# Side-chain changes in a minibinder against an NAD(P)-dependent oxidoreductase

The target is an NAD(P)-dependent oxidoreductase from Actinomycetota.

Target sequence: MEPRRSTVVGVIGLGDIGSGVAGAVGRAGLELVVCDVRPEATAAFPEAEVARGPRELGARCDVMAVAVVTDAQVLDVLDPDSGALSTARPGSAVAVLSTVAPDTVRAVAETARRRHVDVVDCGVSGGQSAAKEGSLVAMVGGEPAVVDRLRPVLESFSSLVVHMGPLGAGIKAKLARNLVQYGSWLAAYEAQVLAEASGIELAKLAEVIRASDEKIGGASRLMFRPTVAPFGPDDHPGLVGAMRSAAELAHKDLGAALELADQLGVSLPLAAMTDDRADALFGLRPDGAAPAERAPGEQGAAT

Starting binder sequence: MSERLRKFADDAIAFIEDLAENEVPEGVTIEVEKDDDDELSAIINIPPDVERTNRLRRQIGLVEFLVVMHDLIKTDDV

A model of the two together, with the target as the first chain:
Amino acid sequence: MEPRRSTVVGVIGLGDIGSGVAGAVGRAGLELVVCDVRPEATAAFPEAEVARGPRELGARCDVMAVAVVTDAQVLDVLDPDSGALSTARPGSAVAVLSTVAPDTVRAVAETARRRHVDVVDCGVSGGQSAAKEGSLVAMVGGEPAVVDRLRPVLESFSSLVVHMGPLGAGIKAKLARNLVQYGSWLAAYEAQVLAEASGIELAKLAEVIRASDEKIGGASRLMFRPTVAPFGPDDHPGLVGAMRSAAELAHKDLGAALELADQLGVSLPLAAMTDDRADALFGLRPDGAAPAERAPGEQGAAT
Amino acid sequence: MSERLRKFADDAIAFIEDLAENEVPEGVTIEVEKDDDDELSAIINIPPDVERTNRLRRQIGLVEFLVVMHDLIKTDDV
Repeated sequence: MEPRRSTVVGVIGLGDIGSGVAGAVGRAGLELVVCDVRPEATAAFPEAEVARGPRELGARCDVMAVAVVTDAQVLDVLDPDSGALSTARPGSAVAVLSTVAPDTVRAVAETARRRHVDVVDCGVSGGQSAAKEGSLVAMVGGEPAVVDRLRPVLESFSSLVVHMGPLGAGIKAKLARNLVQYGSWLAAYEAQVLAEASGIELAKLAEVIRASDEKIGGASRLMFRPTVAPFGPDDHPGLVGAMRSAAELAHKDLGAALELADQLGVSLPLAAMTDDRADALFGLRPDGAAPAERAPGEQGAAT
Repeated sequence: MSERLRKFADDAIAFIEDLAENEVPEGVTIEVEKDDDDELSAIINIPPDVERTNRLRRQIGLVEFLVVMHDLIKTDDV
């Protein structure tokens, strides 16, 4: 029995996310080693051991969370000759929290494999506030057995840990998550353009939208299908019919908004694209009479 | 009541009832109802001993989406 064995967790990169991660690891009772080139960043952790650089971190830690900024910084701190992988012990692991290219994670994993060091990528969401609370949402890519082994460490700084797939899948999921965020912000921007041109007070519109979102949900409400492919013959006709009715409402409402925008002399390019793509949005085949490409008899209001 | 709302409700109910009868795990029930005020609702009961698979989570999310979408169609068509 090993009643006093504690996993030694290293955190390198103590920016907004990394400092929150380090704090949460320490509060979970795991032994903490911190590393950052900035002395003021490590000084914030007086009860943690401070590694003078990545090599010392590698020598000390069972699990290393890397929260530096750029691909080049990730490769540097994990360099097999001068970084943490030069000293990392066999059986240790690296979690790459930094948002980097999948090729960068693959390169890190290849050099780590030669030293029998496991690697996961760990995209996080929730921002600095969630990091401070230890309540990040972690999207993890890697081998299932490695992810399972690292789960207690990942859960020390996350309220939700989802294994997204093989190595790289966590960072890819993080990128997809951010597409929803920025896309929805552009929609809110266009709503404000239309409302302001209409003489609507934007603070009142924001209050309405926040209240209605609590009732109907945001963009994730549409994320119930296992695929984005259009519905096919094996899909229930009631479901397809319901989505067609939803698309018809969307065309009506978007059309009215675009007509108002035209009358007010403002441009809503996202709204126009949304109207053009509404059938695809709801999983329906586009129904337009493209000359040489369409079977006879189909119409824009098919069925 | 608008034709779009009636058609949506009929289609959604047909789907939810088929899902409840033929697709959900044994012991899971979904009861869908439209009342006299054209309010669509669903009651989903999952026994504690049923595993909550990703498939089941998606089925629940879909039922909930259809209920919300009915409400949206109702308020925008009136």

All structures here are computed, and each effect comes from comparing predicted interfaces rather than from measurement.

## Lysine 7 to arginine and valine 78 to glutamine

With lysine 7 changed to arginine and valine 78 to glutamine, the binder likely ranks above the starting design. Lys7, in the binder's first helix, only grazes target Gly241 and Ser245, whereas Arg7 forms a salt bridge with target Glu248, as binder Arg4 now does too. Binder position 78, in the terminal loop, has no stable target contact before or after. The new charge pairs are the more plausible cause, although neither change is tested alone. This design becomes the current lead.

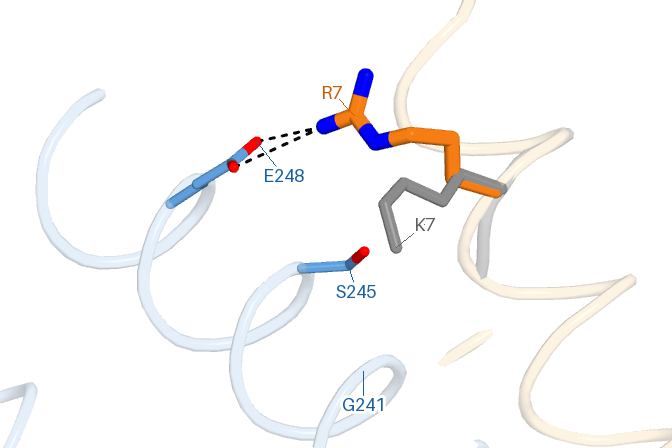
Lysine 7 to arginine, with the old side chain in gray, the new one in orange, and target Gly241, Ser245 and Glu248 in blue. Here and below, any dashes link polar atoms that lie close in one sampled model; the discussion ignores those that don't recur across predictions.

## Aspartate 11 to asparagine and aspartate 18 to leucine

Changing aspartate 11 to asparagine and aspartate 18 to leucine likely means much worse binding. In the current lead, binder Asp11 lies against target Gly238, Gly241 and Ala242, and binder Asp18 against target His236. The variant cannot be placed reliably on the target, so its contacts offer no explanation. Neither change is kept.

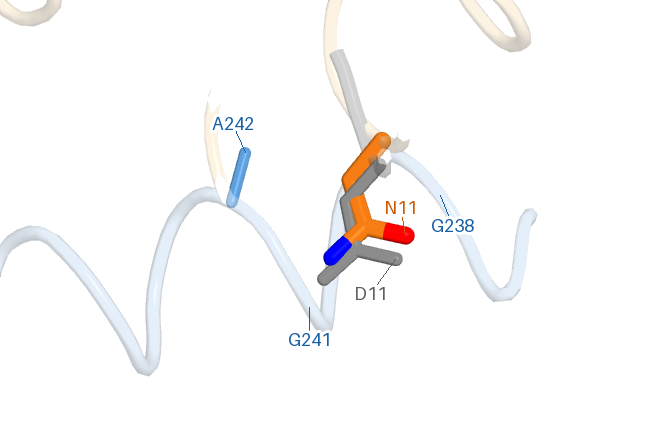
Aspartate 11 to asparagine, with target Gly238, Gly241 and Ala242.

## Phenylalanine 15 to isoleucine

The phenylalanine 15 to isoleucine variant is predicted to lose affinity. Phe15, in the binder's first helix, covers target His236, Gly238 and Leu239, but the shorter isoleucine misses His236. Binder Asp11 also loses target Gly241 and Ala242, and binder Arg4 trades its salt bridge for contact with target Ser245. The aromatic ring may therefore help seat the whole helix, and Phe15 stays.

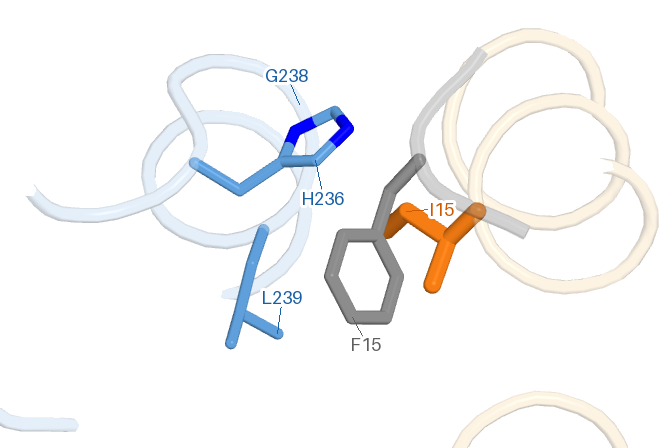
Phenylalanine 15 to isoleucine, with target His236, Gly238 and Leu239.

## Arginine 58 to proline

For arginine 58 to proline, modelled binding shows a loss relative to the current lead. Arg58, in the binder's second helix, rests on the target loop at Phe224 and Pro226, while proline reaches only Phe224. Farther away, binder Leu72 loses target Ile216. Proline lacks the backbone amide hydrogen used in helical hydrogen bonding, so it may disturb the helix as well as shorten the reach. Arg58 is retained.

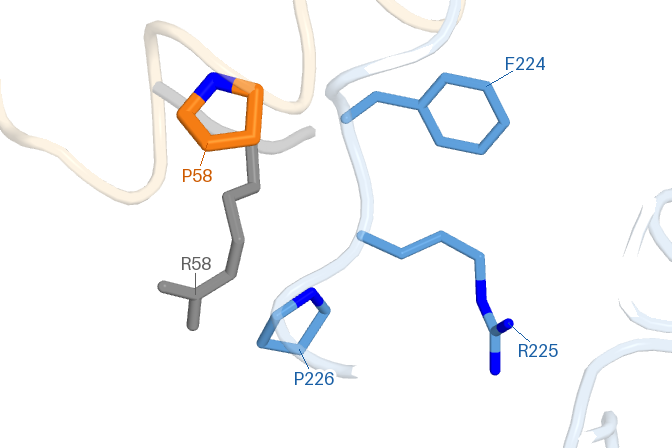
Arginine 58 to proline, with target Phe224, Arg225 and Pro226.

## Leucine 62 to alanine

Computed against the current lead, leucine 62 to alanine is positive for binding. Leu62, in the binder's second helix, touches target Phe224 and Leu239. Alanine keeps only Phe224, but binder Leu66, one turn along, takes up the contact with Leu239. The smaller side chain plausibly leaves room for its neighbor to settle onto the target. Ala62 is carried forward.

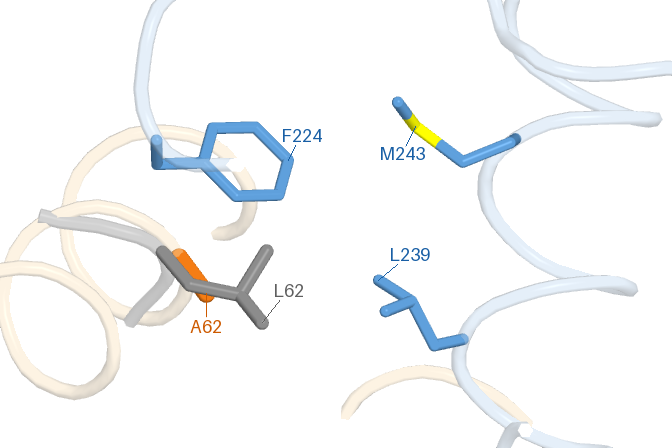
Leucine 62 to alanine, with target Phe224, Leu239 and Met243.

## Arginine 4 to aspartate

With arginine 4 changed to aspartate, the binder likely ranks below the current lead. Binder Arg4 pairs with target Glu248 and leans on target Leu249, despite the nearby positive charge of target Lys252. Aspartate makes no lasting contact, and the salt bridge from binder Asp77 to Lys252 also disappears. A short acidic side chain seems poorly suited to facing Glu248, and Arg4 stays.

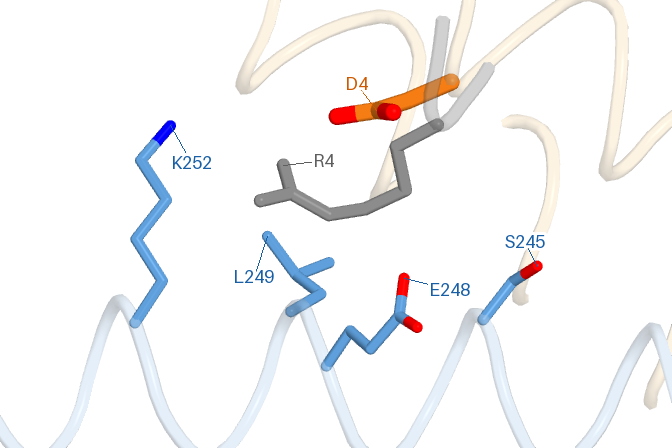
Arginine 4 to aspartate, with target Ser245, Glu248, Leu249 and Lys252.

## Arginine 4 to tryptophan and phenylalanine 65 to methionine

For arginine 4 to tryptophan with phenylalanine 65 to methionine, the prediction is far worse binding. Binder Trp4 cannot form a salt bridge and holds no stable contact. Binder Phe65 sits among target Arg221, Leu222, Phe224 and Met243, of which methionine keeps only the last two. The binder also shifts on the target, and its Asp77 loses target Lys252. Either change could be responsible, and both are dropped.

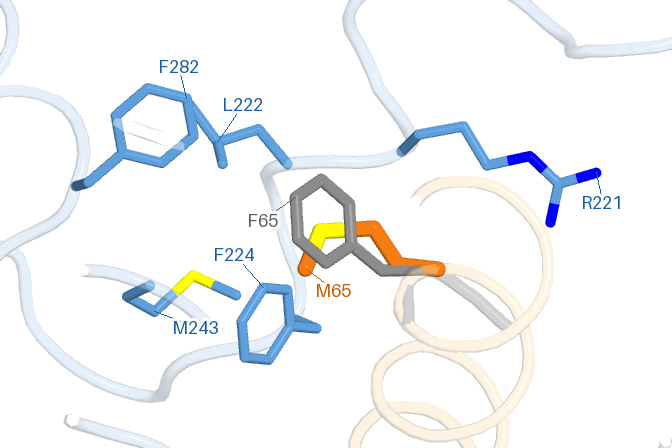
Phenylalanine 65 to methionine, with target Arg221, Leu222, Phe224, Met243 and Phe282.

## Leucine 72 to isoleucine and aspartate 76 to serine

The variant combining leucine 72 to isoleucine and aspartate 76 to serine is expected to gain affinity. In the binder's second helix, Leu72 rests on target Ile216, whereas Ile72 only brushes target Ile216 and Leu249. Binder Asp76 pairs with target Lys252 but lies near the negative charge of target Asp253. Serine gives up both interactions and preserves the contact with Leu249. Relief of repulsion may outweigh the lost salt bridge, though the two changes are not separated. Both enter the current lead.

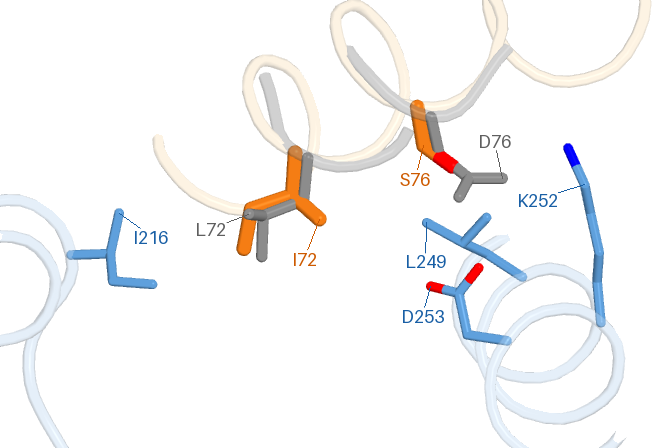
Aspartate 76 to serine and leucine 72 to isoleucine, with target Ile216, Leu249, Lys252 and Asp253.

## Alanine 62 to phenylalanine

Predicted binding for alanine 62 to phenylalanine shows a loss against the current lead. The ring keeps target Phe224 and adds target Arg225 and Leu239, but binder Leu66 loses its own contact with Leu239. Both leucine and phenylalanine thus fare worse than alanine here, which suggests that bulk at this position obstructs better packing nearby. Ala62 remains.

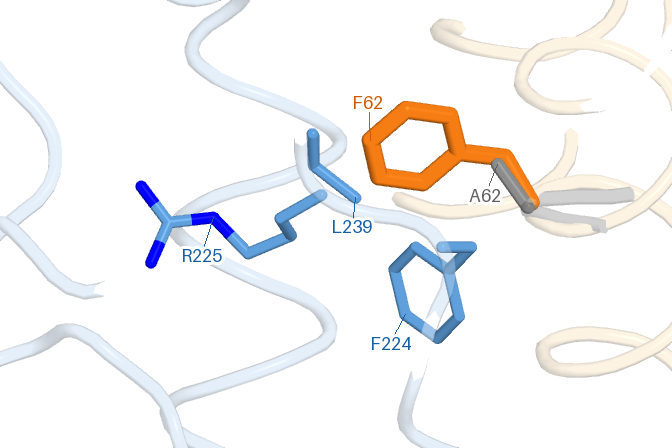
Alanine 62 to phenylalanine, with target Phe224, Arg225 and Leu239.

## Phenylalanine 8 to tryptophan and phenylalanine 65 to isoleucine

The computed outcome of phenylalanine 8 to tryptophan with phenylalanine 65 to isoleucine is strongly negative for binding. Binder Trp8 retains target Ala242 and Ser245 and adds Ala246. Binder Ile65 retains target Arg221 and Phe224 but loses Leu222 and Met243, and the salt bridges of binder Arg4 and Asp77 break. Like methionine, isoleucine may fill the Phe65 site poorly, but crowding by tryptophan cannot be excluded. The current lead stands.

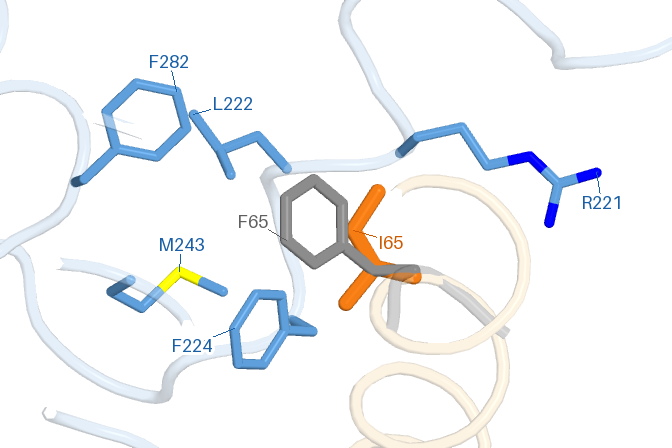
Phenylalanine 65 to isoleucine, with target Arg221, Leu222, Phe224, Met243 and Phe282.

## Phenylalanine 8 to asparagine and phenylalanine 15 to tyrosine

With phenylalanine 8 changed to asparagine and phenylalanine 15 to tyrosine, the binder likely falls below the current lead. Binder Asn8 touches target Ser245 but no longer Ala242, while binder Tyr15 meets the same target residues as Phe15. Reduced nonpolar cover over Ala242 is a reasonable explanation, although the tyrosine hydroxyl may carry its own cost. Both phenylalanines are kept.

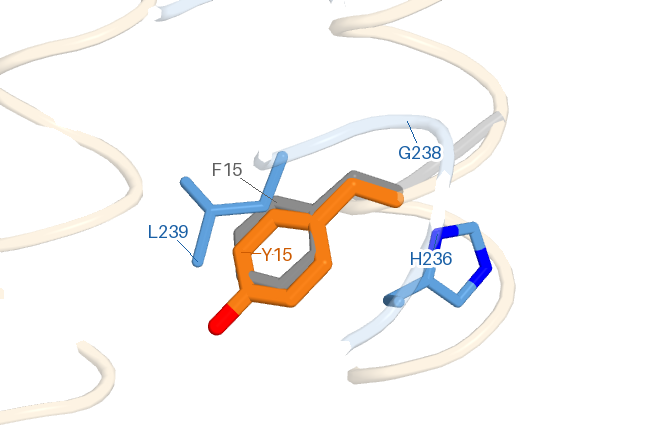
Phenylalanine 15 to tyrosine, with target His236, Gly238 and Leu239.

## Isoleucine 73 to glutamine

In short, isoleucine 73 to glutamine likely weakens binding. Both side chains reach target Leu249 from the binder's second helix, but a polar amide is presumably a poorer partner for leucine. Binder Arg4 and Asp77 also lose their salt bridges. New contacts from binder Phe65 and Ile72 to target Phe282 and Ile216, respectively, apparently do not compensate, and Ile73 stays.

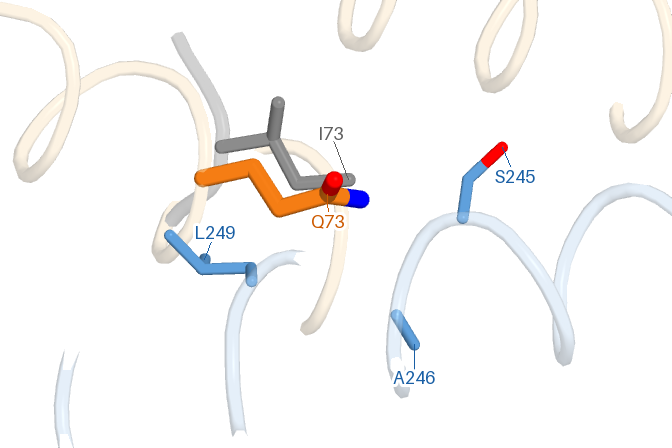
Isoleucine 73 to glutamine, with target Ser245, Ala246 and Leu249.

## Aspartate 11 to isoleucine

The aspartate 11 to isoleucine variant shows a large predicted loss of affinity. Binder Asp11 fits against Gly238, Gly241 and Ala242, a stretch of target helix with little side-chain bulk. Isoleucine touches only Gly238, which binder Phe15 now loses. Its branched shape may prevent a close approach, and a new hydrogen bond from binder Asp18 to target His236 does not rescue the design. Asp11 is retained.

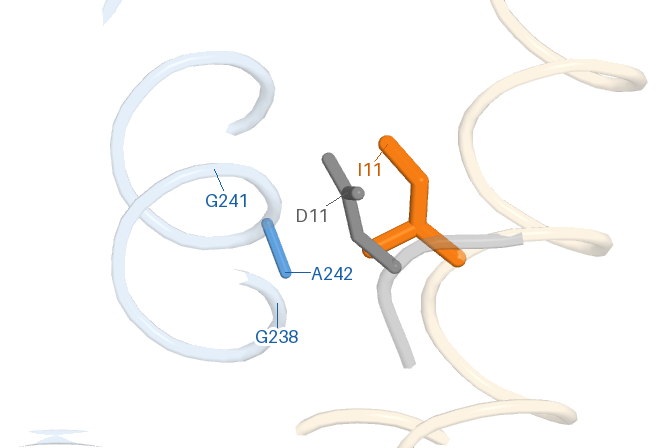
Aspartate 11 to isoleucine, with target Gly238, Gly241 and Ala242.

## Leucine 66 to tryptophan and serine 76 to asparagine

For leucine 66 to tryptophan with serine 76 to asparagine, modelled binding falls far below that of the current lead. Binder Trp66 extends from target Leu239 to Ala242 and Met243. Binder Asn76 keeps target Leu249 and adds hydrogen bonds to target Asp253 and the backbone of Lys252. These added contacts do not explain the loss. Crowding by tryptophan is possible but is not tested separately, and neither change is kept.

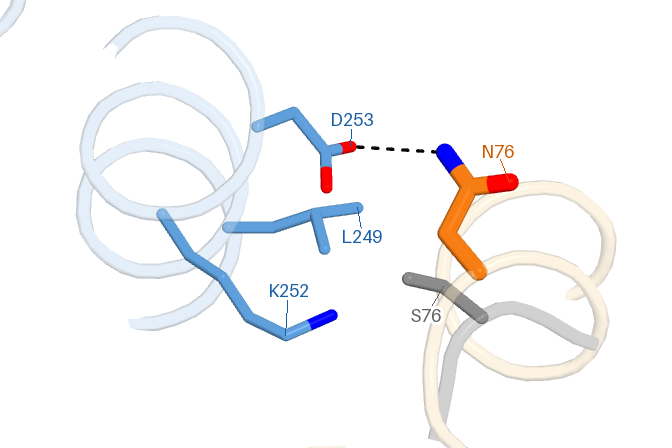
Serine 76 to asparagine, with target Leu249, Lys252 and Asp253.

## The combined changes

The best design of the series carries lysine 7 to arginine, leucine 62 to alanine, leucine 72 to isoleucine, aspartate 76 to serine and valine 78 to glutamine. It ranks far above the starting design in predicted binding, and its interface is modelled with confidence.

Final binder sequence: MSERLRRFADDAIAFIEDLAENEVPEGVTIEVEKDDDDELSAIINIPPDVERTNRLRRQIGAVEFLVVMHDIIKTSDQ

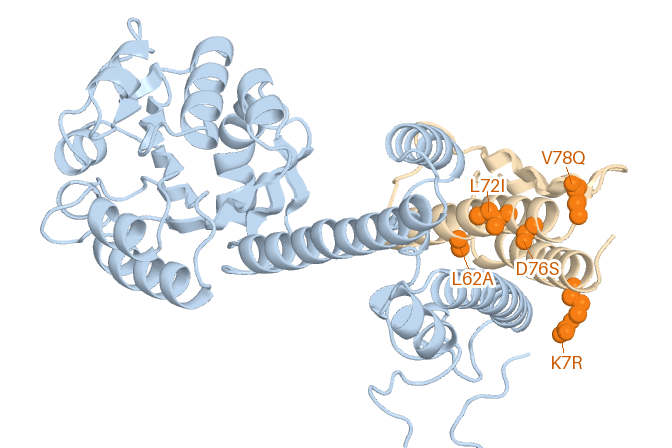
The whole final complex, with the target in pale blue, the binder in pale orange and the side chains that differ from the start as orange spheres.

On the binder's first helix, the predictions favor arginine at position 4, and probably 7, facing target Glu248. They also favor aspartate at 11 against the target's glycines and phenylalanine at 15 across target His236 and Leu239. On the second helix, they favor arginine at 58 on the target loop, a small residue at 62 beside binder Leu66, and nonpolar isoleucine at 73 on target Leu249. Evidence from paired changes alone supports phenylalanine at binder positions 8 and 65, leucine at 66, and a small neutral residue at 76 near target Asp253.

The predictions disfavor an acid at binder position 4, isoleucine at 11 or 15, proline at 58, bulk at 62 and a polar amide at 73. Larger side chains that touch more of this target do not reliably improve predicted binding.